The binder covers a patch of strands and loops on the ubiquitin-like protein MDY2 of Saccharomyces cerevisiae, where lysines lie among hydrophobic side chains. The binder is an antibody Fv, numbered sequentially along each chain. Every structure and outcome here is a computed prediction, untested by experiment.

Target sequence: MAHHHHHHVDDDDKMDNAAVHLTLKKIQAPKFSIEHDFSPSDTILQIKQHLISEEKASHISEIKLLLKGKVLHDNLFLSDLKVTPANSTITVMIKPNP

Starting binder: VH: QVQLVQSGAEVKKPGSSVKVSCKASGGSISRFIISWVRQAPGQGLEWMGWIIPKDGITNYAQKFQGRVIITADESSNTAYMELNSLKSEDTAVYYCAKDRSIISDDDSDINYDALGIWGQGTMVTVSS VL: DIVLTQTPLSLPVSLGDQASISCRSSQSYVNDDGDYLFHWYLQKPGQSPKLLIYKVSNRYSGVPDRFSGSGSGTDFTLKISRVEAEDLGVYFCSQRRSYEGTTFGAGTKLELK

Each round alters the parent, meaning the best design so far.

## Round 1

Were the binder to carry light-chain R to T at position 96, how would it fare? Likely on par with the parent, which stays. This CDR-L3 substitution removes a positive charge, but neither design has a reliable pose from which to read contacts.

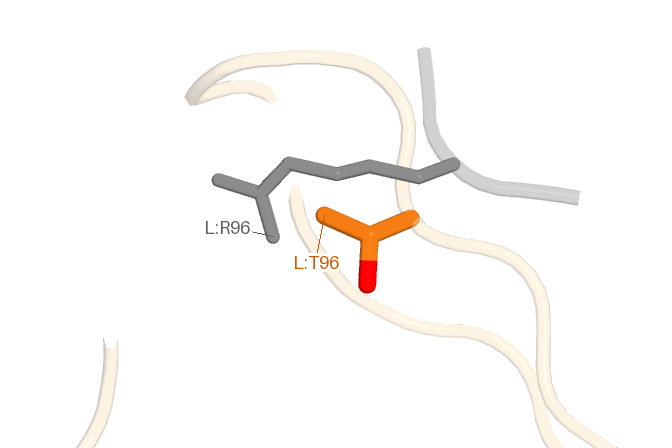
Light-chain R to T at position 96, with the old side chain gray and the new one orange; target residues, blue in close-ups, are too distant to appear. Each close-up shows one of several predicted models, with close polar atoms joined by dashes; the text follows the consensus of the predictions, so the two can differ.

## Round 2

Does heavy-chain D to K at position 109 strengthen or weaken the complex? It is predicted to do neither, so the parent stays. Reversing this CDR-H3 charge leaves the binder's placement uncertain.

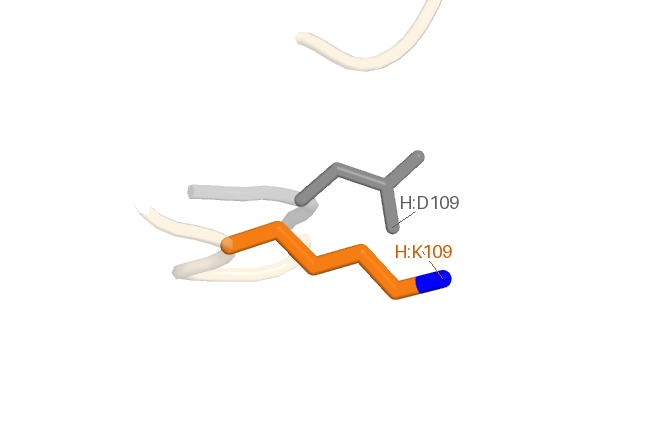
Heavy-chain D to K at position 109, with no target residue near enough to draw.

## Round 3

Is heavy-chain N to R at position 59, with R to S at position 100, a gain, a loss or neutral? A predicted loss. The pair removes a positive charge from CDR-H3 and adds one to CDR-H2, but no dependable contacts explain the result.

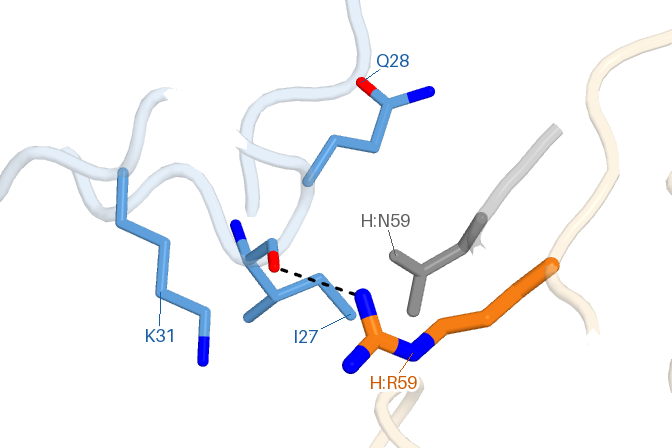
Heavy-chain N to R at position 59, near target I27, Q28 and K31.

## Round 4

How would the binder fare with heavy-chain I to L at positions 52 and 57? Likely worse than the parent. Both CDR-H2 side chains stay hydrophobic and only change their branching. Shape may matter, though the pose remains unresolved.

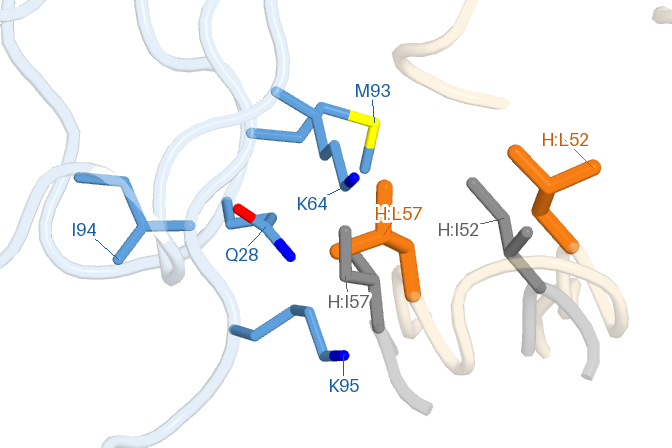
Heavy-chain I to L at positions 52 and 57, near target K64, M93 and K95.

## Round 5

Does heavy-chain I to R at position 52, with light-chain Y to H at position 99, strengthen or weaken the complex? It is predicted to weaken it. CDR-H2 gains a charge and CDR-L3 gets a smaller, more polar ring. No trustworthy pose shows why, and the starting design remains the parent.

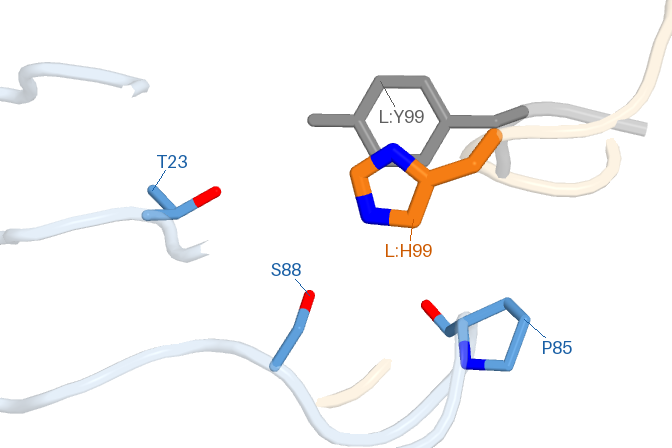
Light-chain Y to H at position 99, near target T23, P85 and S88, with the old binder laid onto the new pose.

## Round 6

Is heavy-chain R to S at position 100, with light-chain D to Y at position 32, a gain, a loss or neutral? A large predicted gain, and both substitutions enter the parent.

A defined pose appears. Light-chain Y32, in CDR-L1, rests against target L67, K68, K70 and K82, and its backbone hydrogen-bonds to that of K68. An aromatic ring plausibly suits the long hydrocarbon stems of these lysines. Heavy-chain S100 makes no lasting contact, though it could help indirectly.

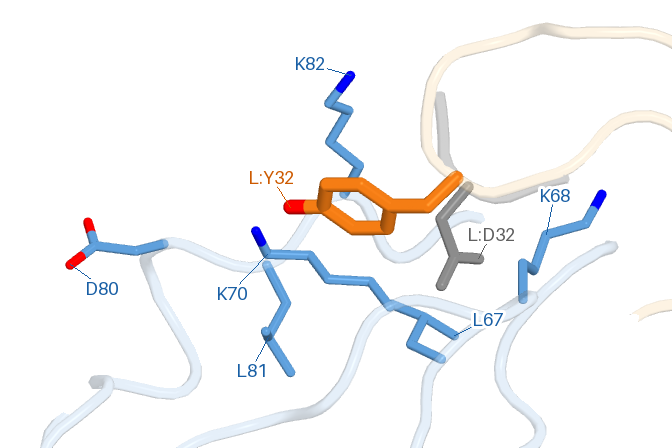
Light-chain D to Y at position 32, near target L67, K68, K70 and K82, with the old binder laid onto the new pose.

## Round 7

Were light-chain Y to S at position 32 introduced, how would the binder fare? Likely far worse than the parent, which stays. Tyrosine lies against target L67 and the neighboring lysines, whereas serine leaves no reliable pose. Serine also has a hydroxyl, so this lone substitution suggests that the ring's bulk and reach matter.

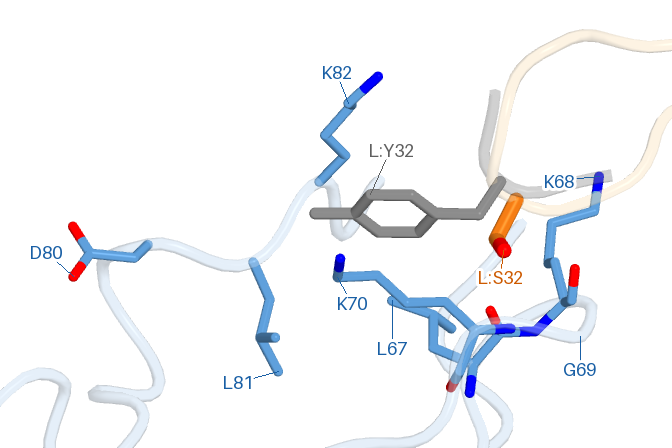
Light-chain Y to S at position 32, laid onto the earlier pose near target L67, K68, K70 and K82.

## Round 8

Does heavy-chain D to K at position 109, with light-chain R to V at position 97, strengthen or weaken the complex? It is predicted to strengthen it, and both are carried forward. Neither the CDR-H3 nor the CDR-L3 position touches the target consistently, before or after, so their contacts do not explain the gain.

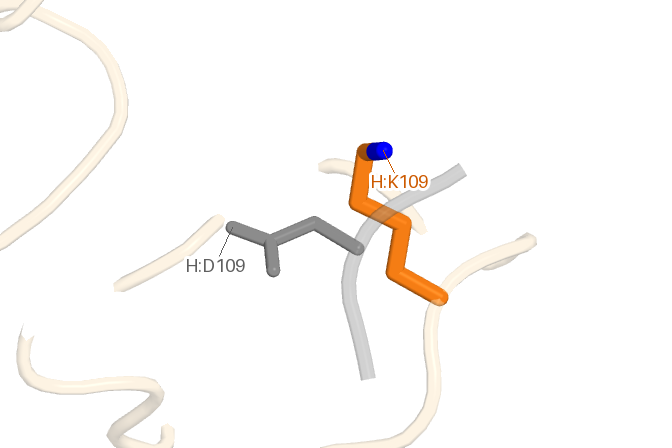
Heavy-chain D to K at position 109, with no target residue within drawing range.

## Round 9

Is light-chain Y to E at position 32 a gain, a loss or neutral? A large predicted loss.

The parent's tyrosine keeps its earlier contacts and also hydrogen-bonds to the backbone of target K82. Glutamate touches only target K68 and N87. The binder shifts, and light-chain V30 loses its backbone hydrogen bond to target K68. New packing elsewhere, including heavy-chain I52 on target M93 and light-chain Y99 on target I27, does not compensate. Opposite charge apparently cannot replace a ring among these lysines.

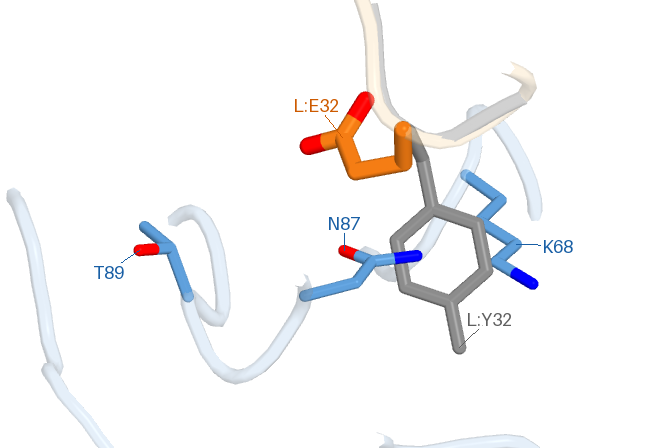
Light-chain Y to E at position 32, near target K68, N87 and T89, with the old binder laid onto the new pose.

## Round 10

How would the binder fare with heavy-chain I to Y at position 52 and light-chain Y to R at position 99? Likely far worse than the parent. Heavy-chain I52 grazes target M93 and light-chain Y99 lies against target L66 and G69, while the variant has no dependable pose. Added bulk at 52 or a positive charge on this hydrophobic patch could be responsible.

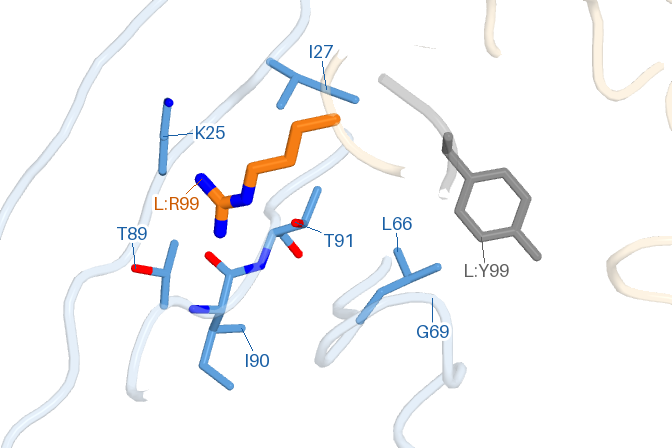
Light-chain Y to R at position 99, laid onto the earlier pose near target I27, L66, G69 and T91.

## Round 11

Does heavy-chain G to M at position 56, with I to E at position 57, strengthen or weaken the complex? It is predicted to weaken it greatly. In CDR-H2, G56 brushes target P96 and I57 nestles against target K64, M93, I94 and K95. The variant's placement is uncertain. Glutamate may spoil the hydrophobic packing, or methionine may strain a loop that needs glycine.

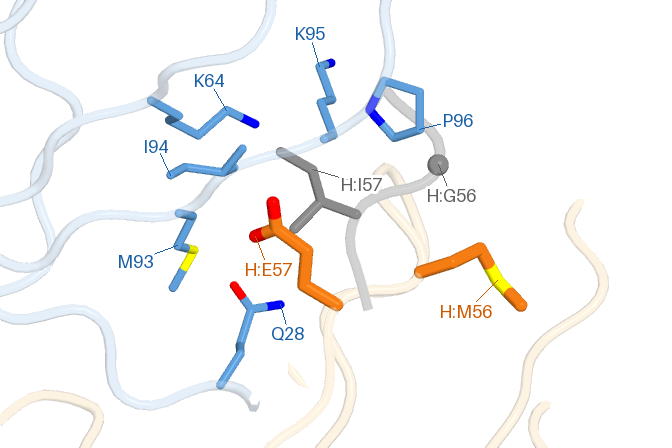
Heavy-chain G to M at position 56 and I to E at position 57, near target K64, M93, K95 and P96.

## Round 12

Is heavy-chain I to P at position 52, with light-chain Y to F at position 32, a gain, a loss or neutral? A large predicted loss, with no reliable pose. Phenylalanine keeps the ring but lacks the hydroxyl that probably bonds to the backbone of target K82. Proline may distort CDR-H2 beside target M93, so the pair cannot show that the hydroxyl is needed.

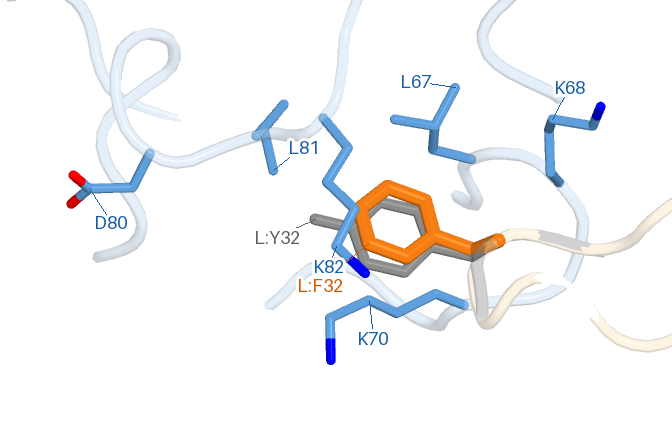
Light-chain Y to F at position 32, laid onto the earlier pose near target L67, K68, K70 and K82.

## Round 13

Were the binder to carry heavy-chain I to N at position 103 and light-chain Y to V at position 32, how would it fare? Likely worse than the parent.

In CDR-H3, I103 packs against target K64, whereas asparagine only skims K64 and V71. Light-chain V32 reaches just target K68 and N87, and light-chain V30 again loses its hydrogen bond as the binder shifts. Heavy-chain I52 and I102 gain packing on target M93 and L66, respectively. Reduced packing at either substituted position could explain the decline.

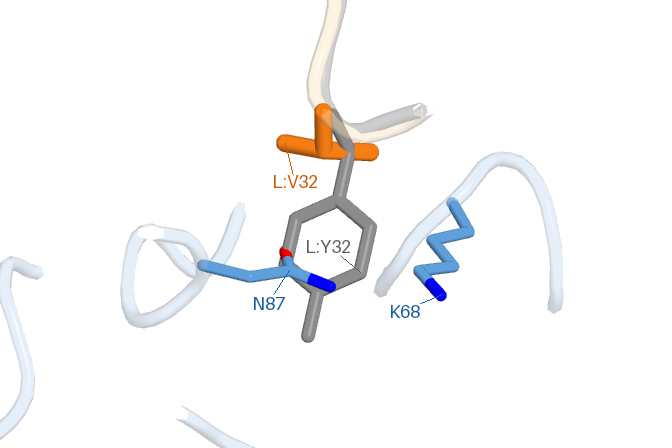
Light-chain Y to V at position 32, near target K68 and N87, with the old binder laid onto the new pose.

## Round 14

Does heavy-chain I to T at position 52, with D to E at position 55, strengthen or weaken the complex? It is predicted to weaken it greatly, so the round 8 design remains the parent. Threonine loses the faint contact with target M93. Heavy-chain D55 forms salt bridges with target K64 and K95, while the longer glutamate keeps only K64. The acid's reach may matter, but the two effects cannot be separated.

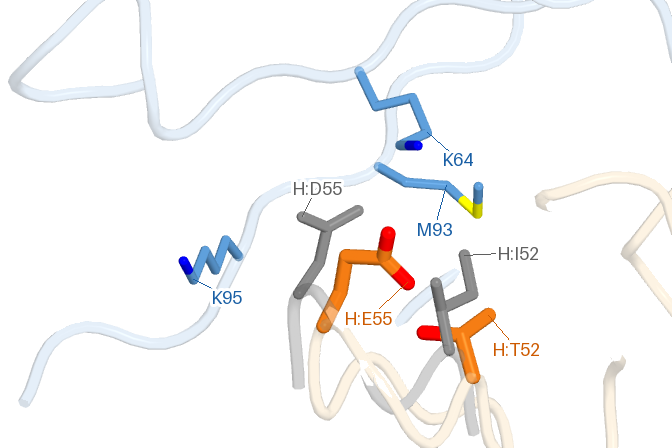
Heavy-chain I to T at position 52 and D to E at position 55, near target K64, M93 and K95.

## Round 15

Is light-chain R to T at position 96 a gain, a loss or neutral on this parent? A predicted gain, and it is kept.

Neither side chain holds a contact with the target, so the effect is presumably indirect. The pose shifts. Heavy-chain S108 forms a backbone hydrogen bond with target V71, and heavy-chain K109 bonds to the backbone of target K68 and packs against G69. Light-chain V30 and Y32 lose their bonds to target K68, and Y32 leaves target L67. The same substitution is neutral in round 1, so its value depends on the surrounding sequence.

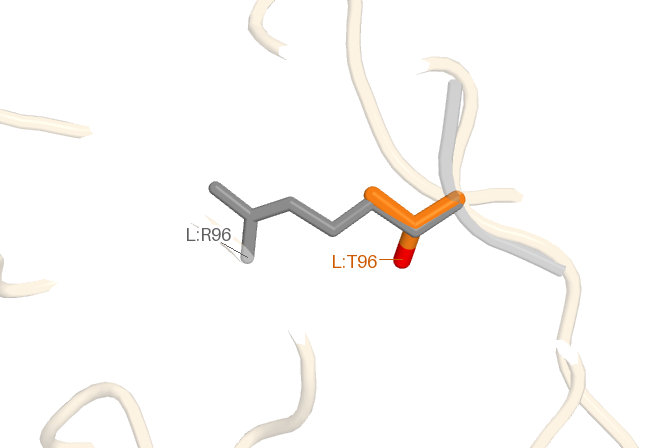
Light-chain R to T at position 96, with the old binder laid onto the new pose and no target residue close enough to draw.

## What does this target want from a binder?

The round 15 design is the overall best, predicted to be far better than the start and to have a well-defined interface. It carries heavy-chain S100 and K109 and light-chain Y32, T96 and V97.

Final binder: VH: QVQLVQSGAEVKKPGSSVKVSCKASGGSISRFIISWVRQAPGQGLEWMGWIIPKDGITNYAQKFQGRVIITADESSNTAYMELNSLKSEDTAVYYCAKDSSIISDDDSKINYDALGIWGQGTMVTVSS VL: DIVLTQTPLSLPVSLGDQASISCRSSQSYVNYDGDYLFHWYLQKPGQSPKLLIYKVSNRYSGVPDRFSGSGSGTDFTLKISRVEAEDLGVYFCSQTVSYEGTTFGAGTKLELK

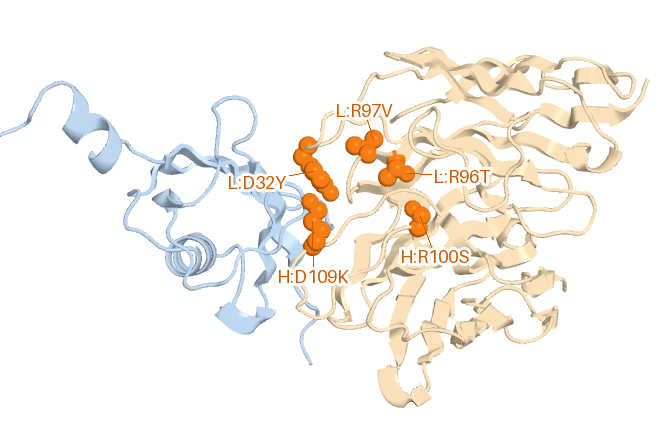
The final complex, with the target pale blue, the binder pale orange and side chains that differ from the start as orange spheres.

The predictions favor tyrosine at light-chain 32, finally resting on target K68 and G69. Beside it, CDR-H3 grips the same target loop: heavy-chain S108, K109 and I110 hydrogen-bond to the backbone of target V71, K68 and G69, respectively, and I110 covers target L66 and V71.

Around target M93, the model places hydrophobic and aromatic side chains: heavy-chain W50 and I57 and light-chain Y99. Acids pair with flanking lysines, heavy-chain D55 with target K64 and light-chain E100 with target K25. Heavy-chain T58, N59 and Q65 add contacts along target I27 to A29. Several of these positions are never varied, so their roles rest on the pose alone.

The predictions favor leaving heavy-chain I52, D55, G56, I57, N59 and I103 and light-chain Y99 alone, although each is tested only in a losing pair. They also favor threonine over arginine at light-chain 96 once the other substitutions are present. Most clearly, they argue against a small or acidic replacement for light-chain Y32, even with so many target lysines nearby.